Engineer: The target is the ribosome-associated translation inhibitor RaiA from Emticicia: MNINIQTPQFTASERLTNFVRDKINQLTAHQSNIIGVKVVLRTGAKHDLSNQWCEIIVTLPAENKFIKKHSLSFEESIVRAIASMERKLKRKQVHFFDTYKI
The starting antibody Fv is: VH: QVQLQQSGAELARPGASVKLSCKASGYTPHGYGNSWVKQRTGQGLEWIGENKTRNGLVYHNEKFRGKATLTADKSSSTAYVQLSSLTSEDSAVYFCARLISSIPSFYWGQGTLVTVSA VL: DVLMTQTPLSLPVSLGDQASISCRSSQSLENGRGDSYVEWYLQKPGQSPKLLIYKASNRYSGVPDRFSGSGSGTDFTLKISRVEAEDLGVYYCFQNLQYPDTFGGGTKLEIK

Predicted starting complex, target first:
Amino acid sequence: MNINIQTPQFTASERLTNFVRDKINQLTAHQSNIIGVKVVLRTGAKHDLSNQWCEIIVTLPAENKFIKKHSLSFEESIVRAIASMERKLKRKQVHFFDTYKI
Amino acid sequence: QVQLQQSGAELARPGASVKLSCKASGYTPHGYGNSWVKQRTGQGLEWIGENKTRNGLVYHNEKFRGKATLTADKSSSTAYVQLSSLTSEDSAVYFCARLISSIPSFYWGQGTLVTVSA
Amino acid sequence: DVLMTQTPLSLPVSLGDQASISCRSSQSLENGRGDSYVEWYLQKPGQSPKLLIYKASNRYSGVPDRFSGSGSGTDFTLKISRVEAEDLGVYYCFQNLQYPDTFGGGTKLEIK
């Protein structure tokens, strides 16, 4: 599984990078079909309060899933984004069944 | 009122490193940025980066990633930029700037001349 | 990166003339509250830049009222109603909304 963590505007500390890796491990612990996970940490418009963004792209065999969250801190945005991605990966299977079971 | 005092002119050889300082006097707000700007002789202004105390992160212009390292010492109200692996392209005046409150207070240092010659 | 395109590069004037300098950004410089984060600086020979205008139109403390800024979105203008000798130098527009911060290329205001 390929893990890619990007901070295009700044240099991430070891602590922040390790926090992201720990949360990716949480995300992937029960998902054997994940090919890769890309996380991008970015600061949005300055002078806005909740401008610390976390974007997650999960690569699956047939498609990619995307989540974007923002908060006052990168850590909070990462937690929110991981939680949302966990729900998104589970909902896909439920939504698929609803579509085909008439 | 705040004044920014920058360190004196630097003369360096190619391949060396220099560390420039910018000391604030009079007022030391918490949670504001310390920015650095480069100006080569007869040319425009280039933003190097900012040490943002609110989130503890150092933001950089990609052009200067690996060239310029921004640090700060809050106890002395001093910001630093270290320029590494110097070349003639690094010969310039380097300004520090500090946003002291949200918007109407923005201060500039006097500039530090760096000359890199073989 | 936000590109700041400044025109003209050189602006020759006579004292007492009105001067107008344009700055265009490659993307909107409004934040979520509708403020435009464009600043105008004057750099006189041998000096550091001095702030004139912030948030596109607000005159910084101590700046004469002959300086005015206008514009929003991607198009911004600095006007000087009556140029004085102390106004000569290079003018820069600057955006500080998006990392990395970026300057315009500069406009040299000089005597004909």

Where do they meet?

Analyst: Mainly at two target loops, T7–T11 and A45–D48, with strand residues T43 and Q52 and helix residue F74. Antibody residues are marked HC or LC for heavy or light chain, and the rest are the target's. Numbering is sequential along each chain. Every structure and every gain, loss or tie in binding is computed, not measured.

Engineer: Taking the best design so far as the baseline, what does HC E50→Y + HC V58→L + LC L97→Y + LC Y99→E do?

Analyst: Predicted affinity falls sharply, and no reliable pose emerges. In the baseline's CDR-L3, LC L97 rests on A45 and LC Y99 on Q9, T43 and K46. Replacing that ring with a charge may hurt, but four mutations share the blame.

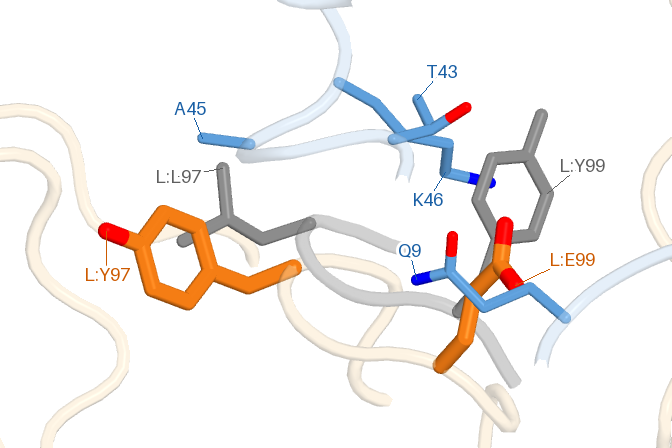
LC Y99→E and LC L97→Y are overlaid on the earlier pose near Q9, T43, A45 and K46, with old side chains gray, new ones orange and target residues blue. Dashes in these pictures mark polar contacts in a single prediction; only those that persist from model to model count as bonds in the text.

Engineer: And LC Y99→W alone?

Analyst: It comes out far behind in the prediction. Tryptophan touches the same three residues, and HC H60 gains a hydrogen bond to T11, but CDR-L1 loses bonds to H47 and D48. The larger ring may displace that loop.

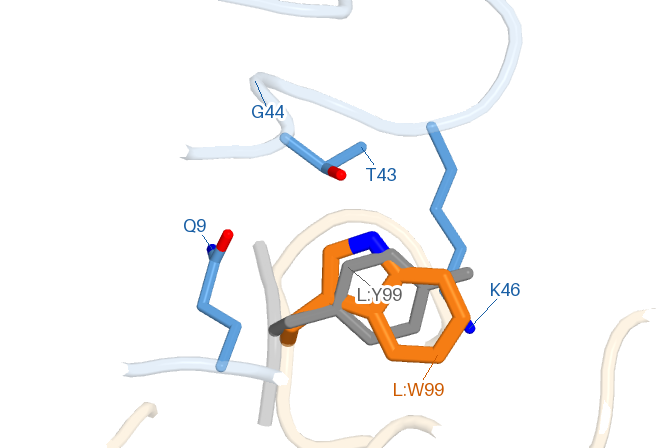
LC Y99→W is shown with Q9, T43, G44 and K46.

Engineer: What about HC R54→K + HC Y59→Q + LC R33→K + LC Q98→M?

Analyst: The calculation strongly disfavors it, leaving the pose uncertain. In the baseline, HC Y59 in CDR-H2 lies against Q9, F10 and T43 and hydrogen-bonds to T43, while LC R33 bonds to the H47 backbone. Either replacement could be costly.

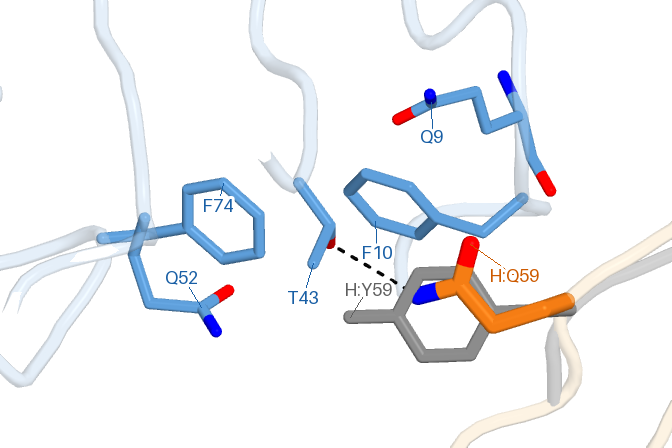
HC Y59→Q is shown with Q9, F10, T43, Q52 and F74.

Engineer: How does LC Y37→T fare?

Analyst: It underperforms badly in silico. This CDR-L1 position still touches H47, and LC N96 gains a bond to K46, so the contacts don't explain it. Perhaps histidine needs a broad ring beside it.

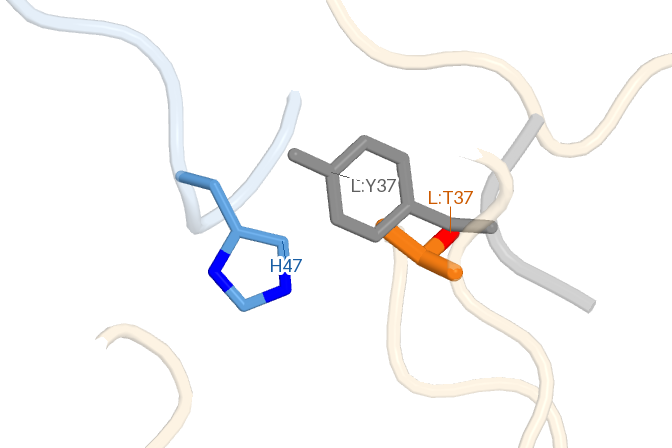
LC Y37→T is shown with H47.

Engineer: And LC G32→S?

Analyst: Predicted affinity rises, making this the new baseline. Glycine bonds to D48 through its backbone alone. Serine keeps that bond and adds another, plausibly because its hydroxyl suits the carboxylate.

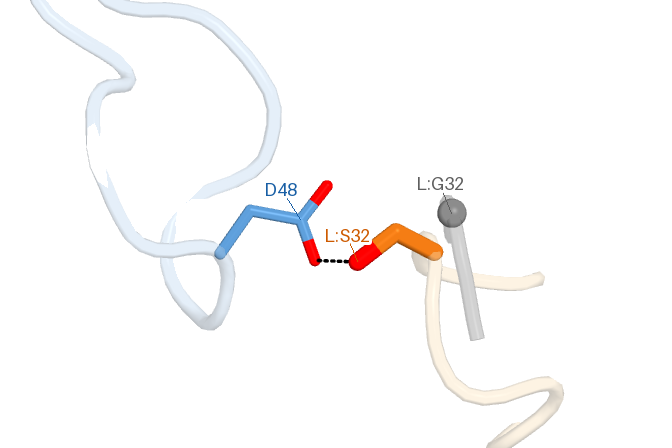
LC G32→S is shown with D48.

Engineer: What happens with HC Y59→W + LC N31→Q + LC Y37→I + LC Y99→F?

Analyst: It is expected to reduce affinity greatly, with no dependable pose. Three interface tyrosines change together with LC N31, a hydrogen-bond partner of D48, so no single cause stands out.

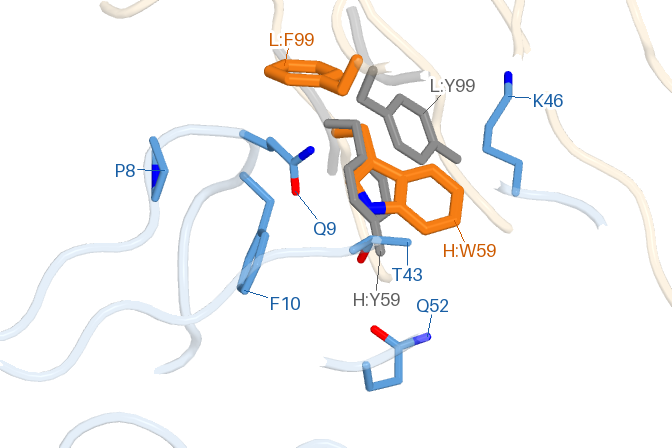
HC Y59→W and LC Y99→F are overlaid on the earlier pose near P8, Q9, F10, T43, K46 and Q52.

Engineer: And HC G31→D + HC V58→I + LC N31→G + LC D101→L?

Analyst: Predicted affinity holds about level, so the baseline stays. LC D101's salt bridge to K46 disappears, as do several bonds to the two loops. However, HC E50 now pairs with K46, HC L99 bonds to it, and HC H60 bonds to T11, which may compensate.

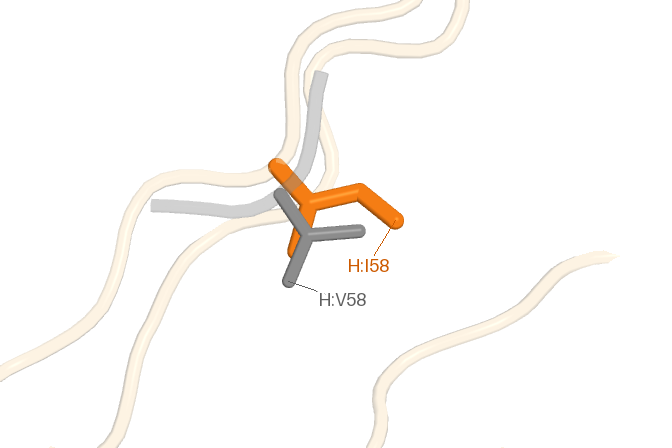
HC V58→I is shown, with no target residue close enough to draw.

Engineer: What does HC V58→L do alone?

Analyst: It comes out behind in the prediction. Both residues make a backbone-to-backbone hydrogen bond with T11, so the contacts offer no reason. Valine, branched at its beta carbon, may better support an extended backbone.

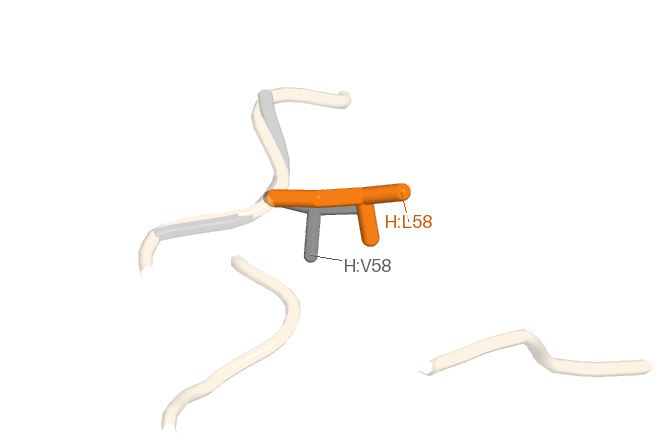
HC V58→L is shown without any nearby target residue.

Engineer: Next is LC S32→G + LC Y37→R + LC L97→N + LC D101→F.

Analyst: That is disfavored by the calculation. LC position 32 loses both D48 bonds, and phenylalanine touches K46 without a salt bridge. Arginine sits against K46 instead of H47, and HC K52 brings another positive charge close. Asparagine's new bond to H47 apparently cannot offset all this.

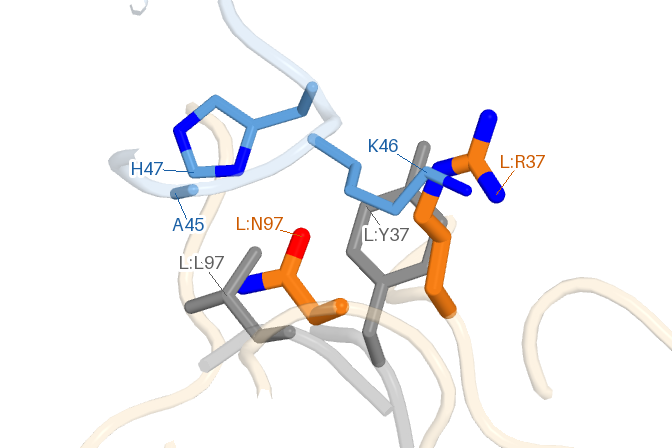
LC L97→N and LC Y37→R are shown with A45, K46 and H47.

Engineer: How about HC N55→A + HC I100→P + LC Y37→W + LC L97→A?

Analyst: It outperforms the baseline in silico and replaces it. Tryptophan keeps the H47 contact with a broader ring. LC A97 gives up packing on A45 but retains the backbone bond to K46. HC P100 in CDR-H3 grazes H47, while HC position 55 stays out of contact. LC N31 and LC D101 gain packing on D48 and K46, respectively. A snugger fit around this loop is plausible, though no mutation can be credited alone.

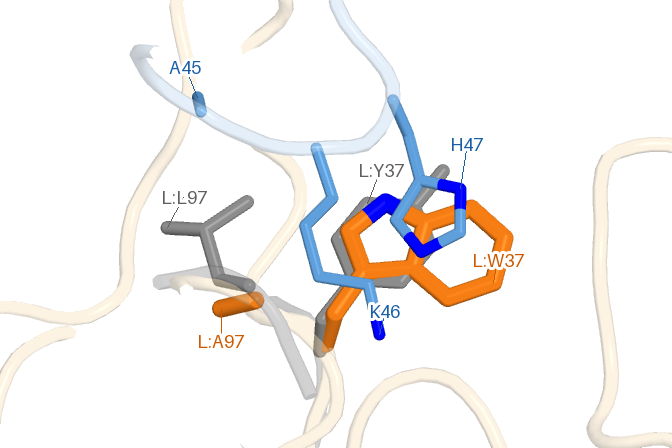
LC L97→A and LC Y37→W are shown with A45, K46 and H47.

Engineer: And HC P29→F + LC N31→M + LC A97→L + LC Y99→G?

Analyst: Predicted affinity falls steeply, and the pose is unresolved. Methionine is a poor substitute for LC N31's hydrogen bond to D48, and glycine removes the ring spanning Q9, T43 and K46. Both are suspects.

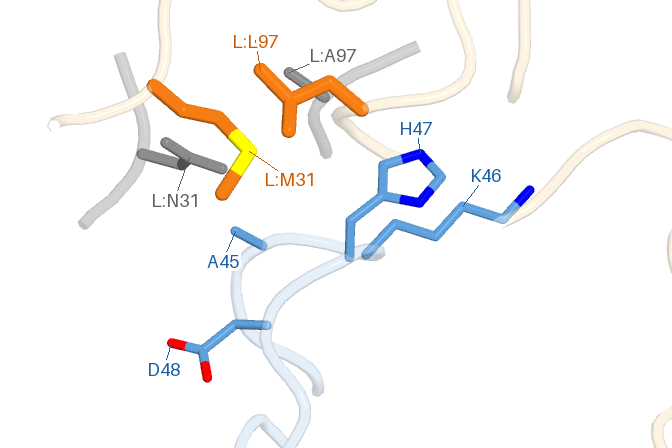
LC N31→M and LC A97→L are shown with A45, K46, H47 and D48.

Engineer: What comes of HC E50→F + HC Y59→F + HC P100→T + LC R33→W?

Analyst: The set comes out far behind in the prediction. HC F59 keeps its packing but lacks the hydroxyl to bond with T43. HC positions 50 and 100 lose their light contacts, and LC W33 settles on L49. The whole pose shifts, so the hydroxyl may be only part of it.

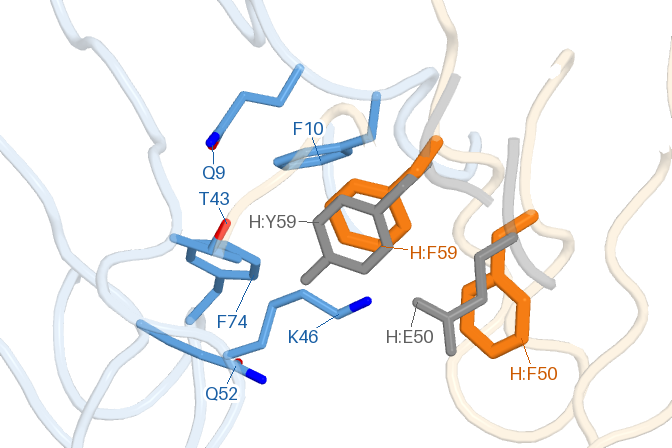
HC Y59→F and HC E50→F are shown with Q9, F10, T43, K46, Q52 and F74.

Engineer: And HC V58→I by itself?

Analyst: It roughly ties in silico and is not carried forward. The T11 backbone bond remains. Isoleucine is beta-branched like valine, which could explain why it is tolerated better than leucine.

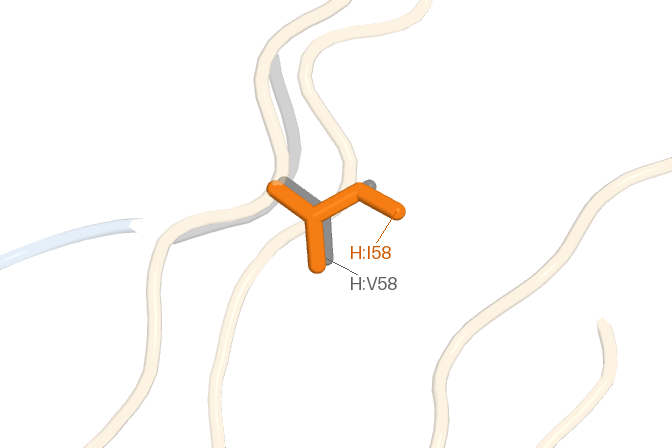
HC V58→I is shown, with no target residue within drawing range.

Engineer: What about HC V58→I + LC N31→D + LC A97→L + LC Y99→W?

Analyst: This combination is expected to reduce affinity. LC D31 puts a negative charge beside D48 in place of a hydrogen bond, probably causing repulsion. Leucine regains the A45 contact, while tryptophan, unfavorable alone earlier, keeps the tyrosine's partners.

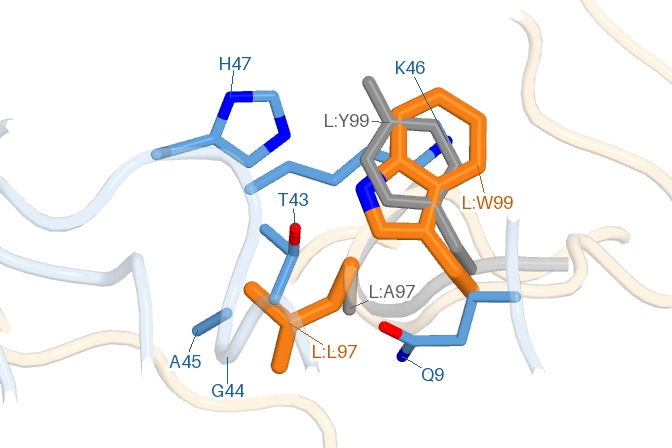
LC Y99→W and LC A97→L are shown with Q9, T43, G44, A45, K46 and H47.

Engineer: How does LC Y99→D do?

Analyst: The calculation disfavors it heavily and yields no trustworthy pose. An acid near K46 might seem attractive, but short, charged aspartate presumably cannot replace a ring that also covers Q9 and T43.

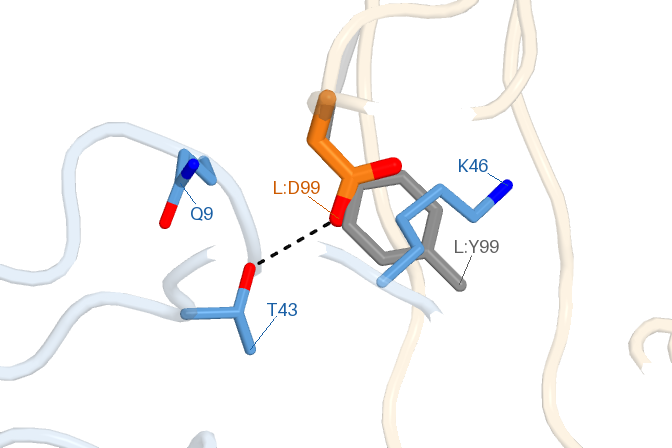
LC Y99→D is shown with Q9, T43 and K46.

Engineer: And HC E50→Q + HC L57→D + HC P100→S + LC Y99→F?

Analyst: It underperforms in silico. In CDR-H2, HC L57 lies against F10 and F74, whereas aspartate drops F74 and bonds to the S13 backbone. LC F99 loses Q9, and HC S100 leaves H47. Reduced packing is a likely cause, though the mutations can't be separated.

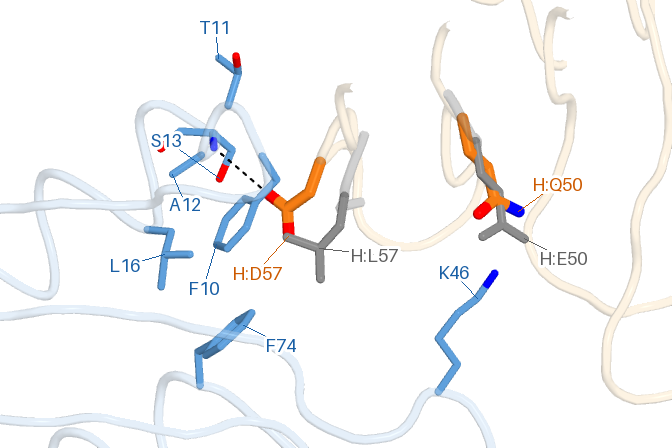
HC L57→D and HC E50→Q are shown with F10, T11, A12, S13, L16, K46 and F74.

Engineer: Which design is best overall?

Analyst: The one with HC N55→A + HC I100→P + LC G32→S + LC Y37→W + LC L97→A. It comes out ahead of the start in the prediction, with a confidently modelled interface: VH: QVQLQQSGAELARPGASVKLSCKASGYTPHGYGNSWVKQRTGQGLEWIGENKTRAGLVYHNEKFRGKATLTADKSSSTAYVQLSSLTSEDSAVYFCARLPSSIPSFYWGQGTLVTVSA VL: DVLMTQTPLSLPVSLGDQASISCRSSQSLENSRGDSWVEWYLQKPGQSPKLLIYKASNRYSGVPDRFSGSGSGTDFTLKISRVEAEDLGVYYCFQNAQYPDTFGGGTKLEIK

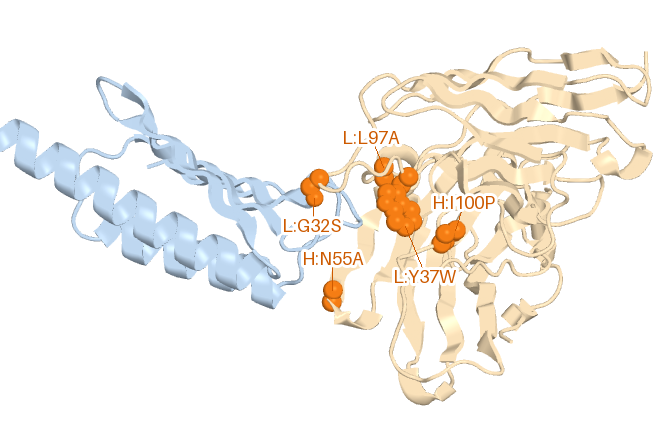
The final complex is shown with the target pale blue, the binder pale orange and side chains that differ from the start as orange spheres.

Engineer: So what does this target want?

Analyst: The predictions favor a grip on both loops. LC Y99 links them, and no trial replacing it keeps pace. Around F10, they favor hydrophobic HC L57, tyrosine at HC 59 to bond with T43, and a beta-branched residue at HC 58. Framework residues HC H60 and HC R65 add hydrogen bonds to that loop.

On the other loop, they favor a large aromatic at LC 37 against H47, and small neutral donors, LC N31 and LC S32, beside D48. K46 takes a backbone bond from LC 97, where alanine suffices, and an acidic partner such as LC D101.

They argue against shrinking LC 37, resizing or charging LC 99, and leucine at HC 58. On weaker evidence from combined mutations, also avoid like charges beside D48 or K46.